# Antibody variants against a Rathayibacter VbhA domain

The binder covers a mostly helical face of the antitoxin VbhA domain-containing protein from Rathayibacter, where leucines and isoleucines lie among charged and polar side chains. It is an antibody Fv, with VH and VL each numbered sequentially; residues without a chain label belong to the target. Every structure and binding effect here is a computed prediction, and none has been measured.

Target sequence: MASSSRRWHVGAIVARVRASSAISASGLDTAARAARKLDVLRIADLVDAGRLTSEQAVEQFLRIVDEVSAGPSTSPNPILNG

Starting design and initial lead: VH: EVQLVQSGAEVKKPGESLKISCKGSGYTGTINIIGWVRQMPGKGLEWMGDIILNYGNTTYSEKFKVQVTISADKSISTAYLQWSSLKASDTAMYYCARDDPKLFNGPGWIFAYWGQGTLVTVSS VL: DIVMTQTPLSLSVTPGQPASISCRSSQSLLHKKYGTNLHWYLQKPGQSPQLLIYKVSNRYSGVPDRFSGSGSGTDFTLKISRVEAEDVGVYYCSQSGPFSTTFGQGTKVEIK

## The VH and VL loops along the helical face

Design 1 combines VH Y55N in CDR-H2 with VH P107Y in CDR-H3. The original tyrosine lies against L52, Q56, E59 and Q60, hydrogen bonding to the last three, while the proline rests on D45 and A49. The pair is a large predicted loss for binding, so the starting design stays. No reliable bound arrangement emerges, which leaves no contacts to show which change is responsible.

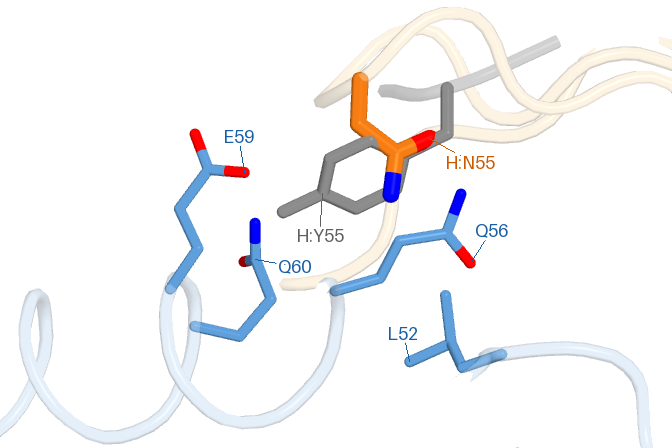
VH Y55N with L52, Q56, E59 and Q60, showing the old side chain in gray, the new one in orange and target residues in blue. Each close-up shows one of several predicted models, with close polar atoms joined by dashes; the text follows the consensus of the predictions, so the two can differ.

Design 2 pairs VH K102R in CDR-H3 with VL Y34K in CDR-L1. The old lysine only grazes L38, and the tyrosine sits against D45. Against the starting design, the pair likely wins on binding by a wide margin, and both changes carry forward.

VH R102 still only grazes L38, whereas VL K34 keeps the contact with D45 and adds a salt bridge. Elsewhere, VH T30 lets go of D39, and VH I33 of L46. Placing a positive charge beside the aspartate is a plausible source of the gain, although this design cannot separate the two changes.

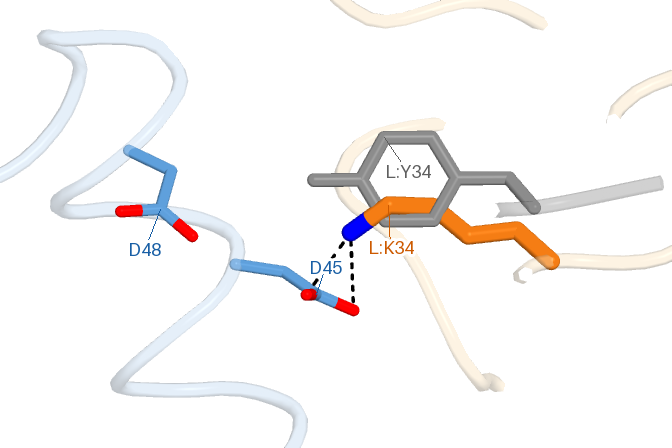
VL Y34K with the target's D45 and D48.

Design 3 makes VH F104Y in CDR-H3, where the phenylalanine has only marginal contact with L38 and R42. Following this change, the complex shows improved predicted binding, and the design becomes the current lead. The tyrosine settles against L41, R42 and D45 and hydrogen bonds to D45, while VL F99 picks up A49. The added hydroxyl probably anchors the ring by giving it a polar partner.

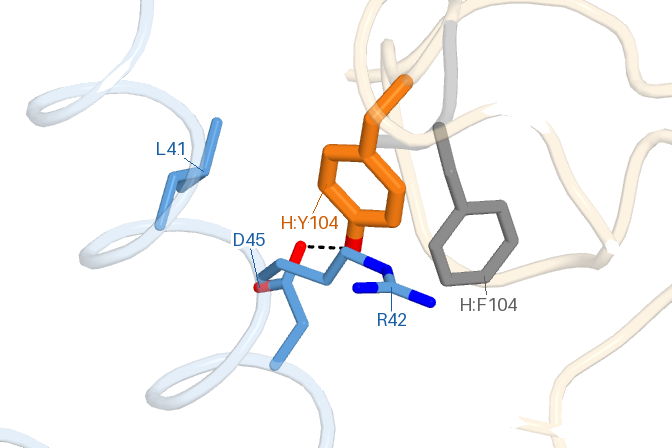
VH F104Y beside L41, R42 and D45.

## The surface around R51 and L52

Design 4 tries VH Y55N alone, removing the ring that spans L52, Q56, E59 and Q60. The change is predicted to be binding-neutral and is not kept. The binder shifts, and the asparagine hydrogen bonds to Q56 and the R51 backbone, while VH I52 trades L52 for L46. These contacts may compensate for the missing ring. That makes VH P107Y the likelier problem in design 1, though the surrounding sequence differs.

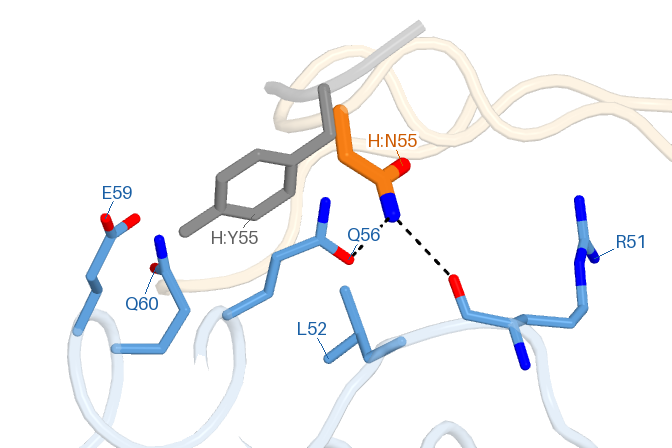
VH Y55N with R51, L52, Q56, E59 and Q60.

Design 5 introduces VL F99L in CDR-L3, replacing a ring that rests on A49. Against the current lead, it likely ties on binding, so the phenylalanine stays. The leucine contacts R51 instead, VH T59 loses its hydrogen bond to R51, and the VH G29 backbone gains one to R63. The exchanges appear to balance out.

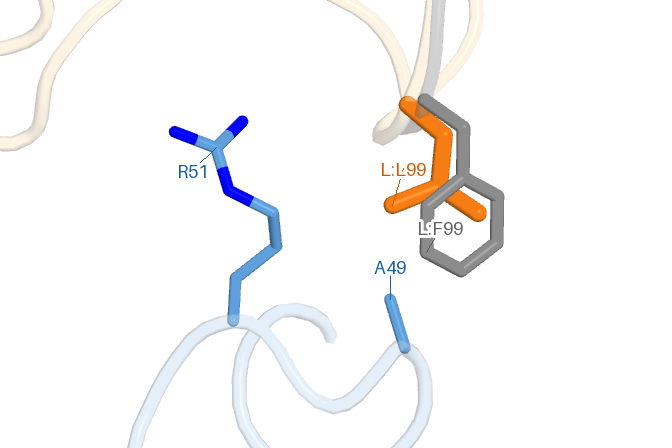
VL F99L near A49 and R51.

Design 6 makes VH I31W in CDR-H1. The isoleucine fits against I43, L46 and Q60, and its backbone hydrogen bonds to R42. Following the change, the modelled complex shows severely impaired binding, and the current lead stands.

The tryptophan touches R42, I43, L52 and Q60, but its position no longer has the L46 contact or the backbone bond, and the binder sits differently. The bulky indole probably cannot fit where isoleucine does, so it displaces the binder.

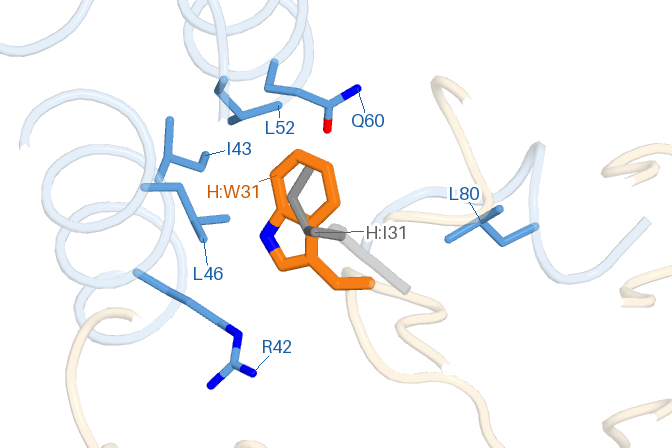
VH I31W among R42, I43, L46, L52 and Q60.

Design 7 tests VH N57R in CDR-H2, where the asparagine hydrogen bonds to Q56 and the R51 backbone. This is computed to be binding-neutral and is set aside. The arginine gives up Q56, lies along R51 and bonds to the backbones of G50 and R51. Backbone carbonyls can accept hydrogen bonds from either side chain, which may be why the extra charge is tolerated.

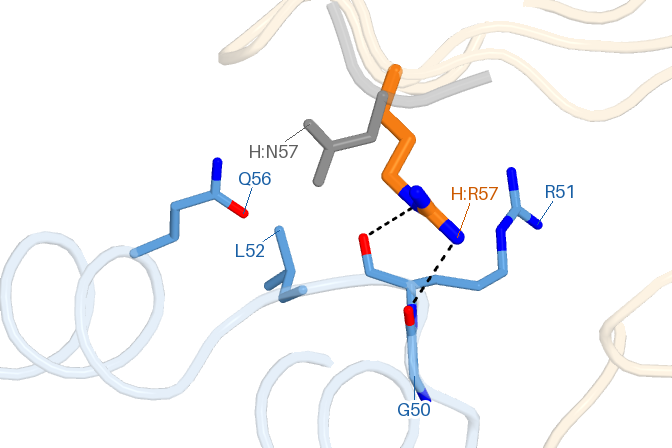
VH N57R with G50, R51, L52 and Q56.

## Where CDR-H1 and CDR-H2 meet the helices

Design 8 makes VH T30I in CDR-H1, where the threonine leans on D39. Against the current lead, it likely wins on binding and is carried forward. The isoleucine keeps D39, adds a hydrogen bond to it through its own backbone, and reaches I43, R63 and I64.

A larger, nonpolar side chain plausibly suits the patch formed by the two target isoleucines. Nearby contacts also adjust: VH Y104 trades R42 for L38, VH W109 meets R42, and VH I31 loses its backbone bond to R42.

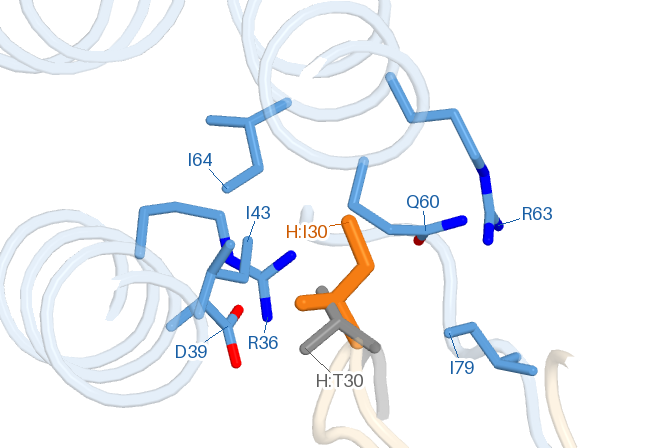
VH T30I with R36, D39, I43, Q60, R63 and I64.

Design 9 places VH Y55N in this new background, where the tyrosine still covers L52, Q56, E59 and Q60. Following the change, predicted binding is about the same, and the tyrosine stays. The asparagine touches L52 and bonds to Q56 and the R51 backbone, while neighboring VH N54 bonds to Q60. The loop again seems able to find substitute polar contacts.

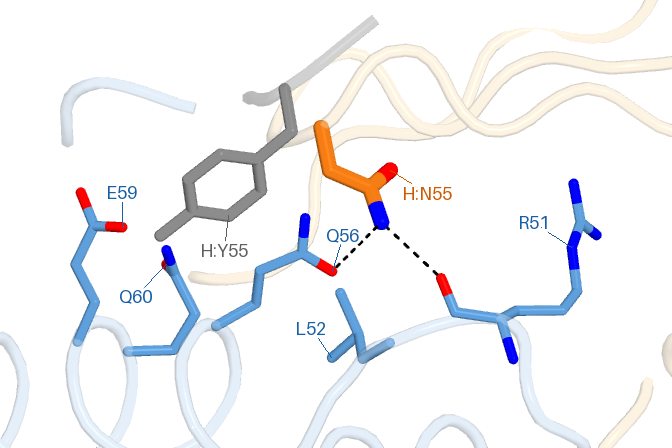
VH Y55N alongside R51, L52, Q56, E59 and Q60.

Design 10 uses VH N57S to shorten the side chain that bonds to Q56 and the R51 backbone. The change is expected to be binding-neutral and is not adopted. Serine makes neither bond and scarcely reaches R51. Those bonds probably contribute little overall, as often happens when water can satisfy the same groups.

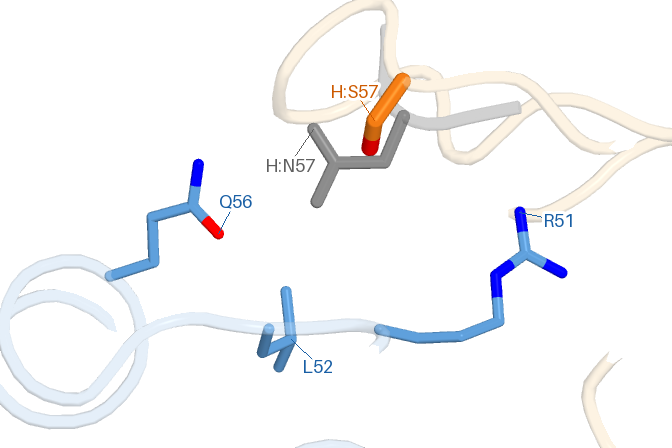
VH N57S near R51, L52 and Q56.

Design 11 makes VH N54D in CDR-H2, at a residue that just brushes Q60 and R63. Against the current lead, it likely loses on binding, so the asparagine remains. The aspartate is just as loosely engaged and forms no salt bridge with R63, so its own contacts do not explain the result. The charge may act indirectly, since VH I30 loses its backbone bond to D39, VH I52 leaves L46, and VL P98 leaves A49.

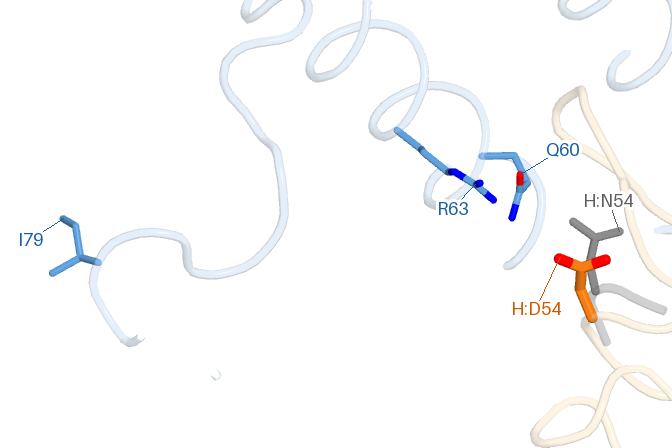
VH N54D with Q60 and R63.

## CDR-H3 beside L38 and R42

Design 12 tries VH D99L, replacing an aspartate that forms a salt bridge with R42. Following this change, the complex shows essentially unchanged computed binding, and the aspartate is retained. The leucine hardly meets R42, but the VH P101 backbone gains a hydrogen bond to that arginine, which may offset the lost charge pair.

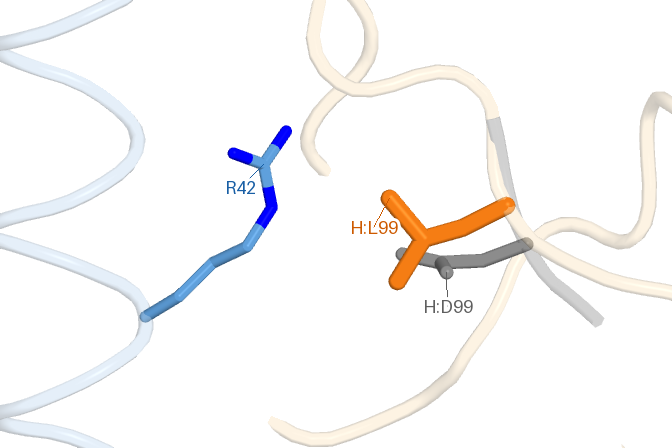
VH D99L beside R42.

Design 13 makes VH L103I, at a residue whose backbone hydrogen bonds to R42. The swap is binding-neutral in the prediction and is not carried forward. The bond persists, as is reasonable for a main-chain interaction when one aliphatic side chain replaces another.

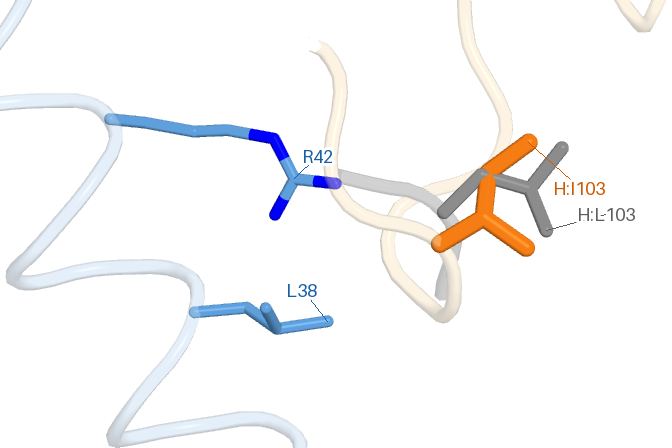
VH L103I with L38 and R42.

Design 14 introduces VH R102T, where the arginine only skims L38. Against the current lead, it likely ties on binding, and the arginine stays. Threonine is equally peripheral. The apparent indifference to size and charge here points toward VL Y34K as the useful half of design 2, although that change is never tested alone.

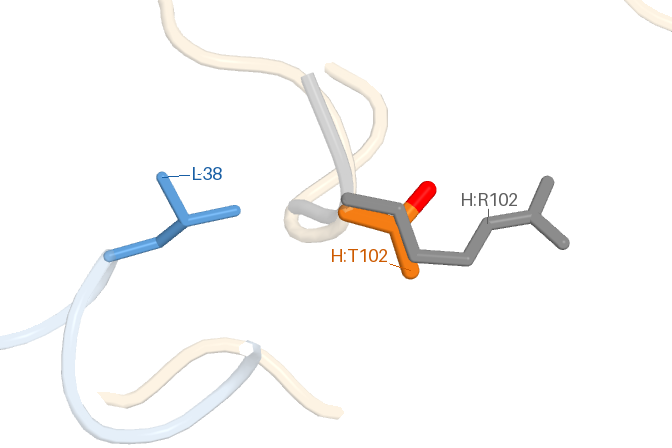
VH R102T near L38.

## CDR-H2 over Q56, E59 and Q60

Design 15 makes VH Y55F, taking the hydroxyl from the tyrosine that contacts L52 and hydrogen bonds to E59, Q60 and the Q56 backbone. Following the change, modelled binding holds about steady, and the current lead is kept. Phenylalanine covers the same residues without those bonds, while VH N54 picks up a bond to Q60. Together with the single asparagine swaps, this suggests that neither the hydroxyl nor the ring is essential.

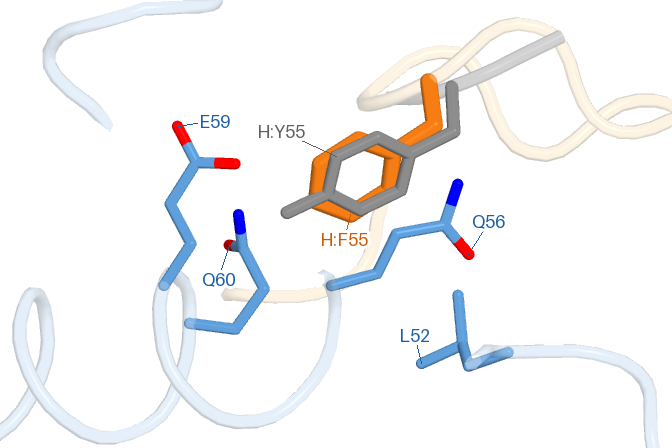
VH Y55F with L52, Q56, E59 and Q60.

## The interface as a whole

The best design overall is design 8, which carries VH T30I, VH K102R, VH F104Y and VL Y34K. It is predicted to bind far better than the starting design, and its interface is modelled with confidence.

Its sequence: VH: EVQLVQSGAEVKKPGESLKISCKGSGYTGIINIIGWVRQMPGKGLEWMGDIILNYGNTTYSEKFKVQVTISADKSISTAYLQWSSLKASDTAMYYCARDDPRLYNGPGWIFAYWGQGTLVTVSS VL: DIVMTQTPLSLSVTPGQPASISCRSSQSLLHKKKGTNLHWYLQKPGQSPQLLIYKVSNRYSGVPDRFSGSGSGTDFTLKISRVEAEDVGVYYCSQSGPFSTTFGQGTKVEIK

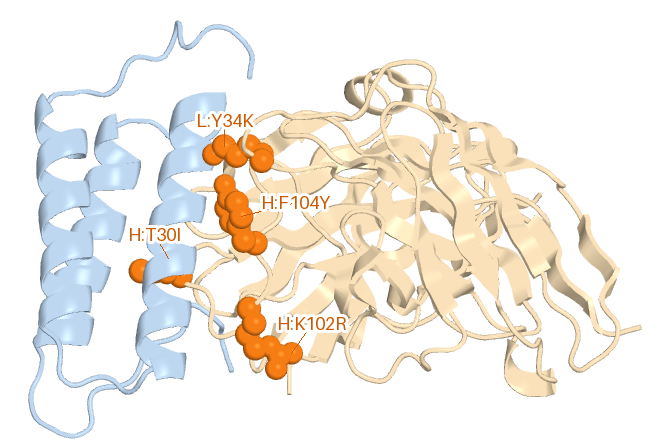
The whole complex, with the target in pale blue, the binder in pale orange and side chains that differ from the starting design as orange spheres.

The predictions favor branched, nonpolar side chains in CDR-H1, with isoleucines at VH 30 and VH 31 together covering I43, L46 and I64. They also favor polar partners for D45: a tyrosine at VH 104, which both packs and hydrogen bonds, and probably a lysine at VL 34. VH D50 and VH T59 hold R51 in the model, but their importance is untested.

There is more freedom at VH 55, 57, 99, 102 and 103 and at VL 99, where the single changes tried leave predicted binding about level, even when hydrogen bonds or a salt bridge disappear. The predictions argue against tryptophan at VH 31, aspartate at VH 54 and, less certainly, tyrosine in place of VH P107.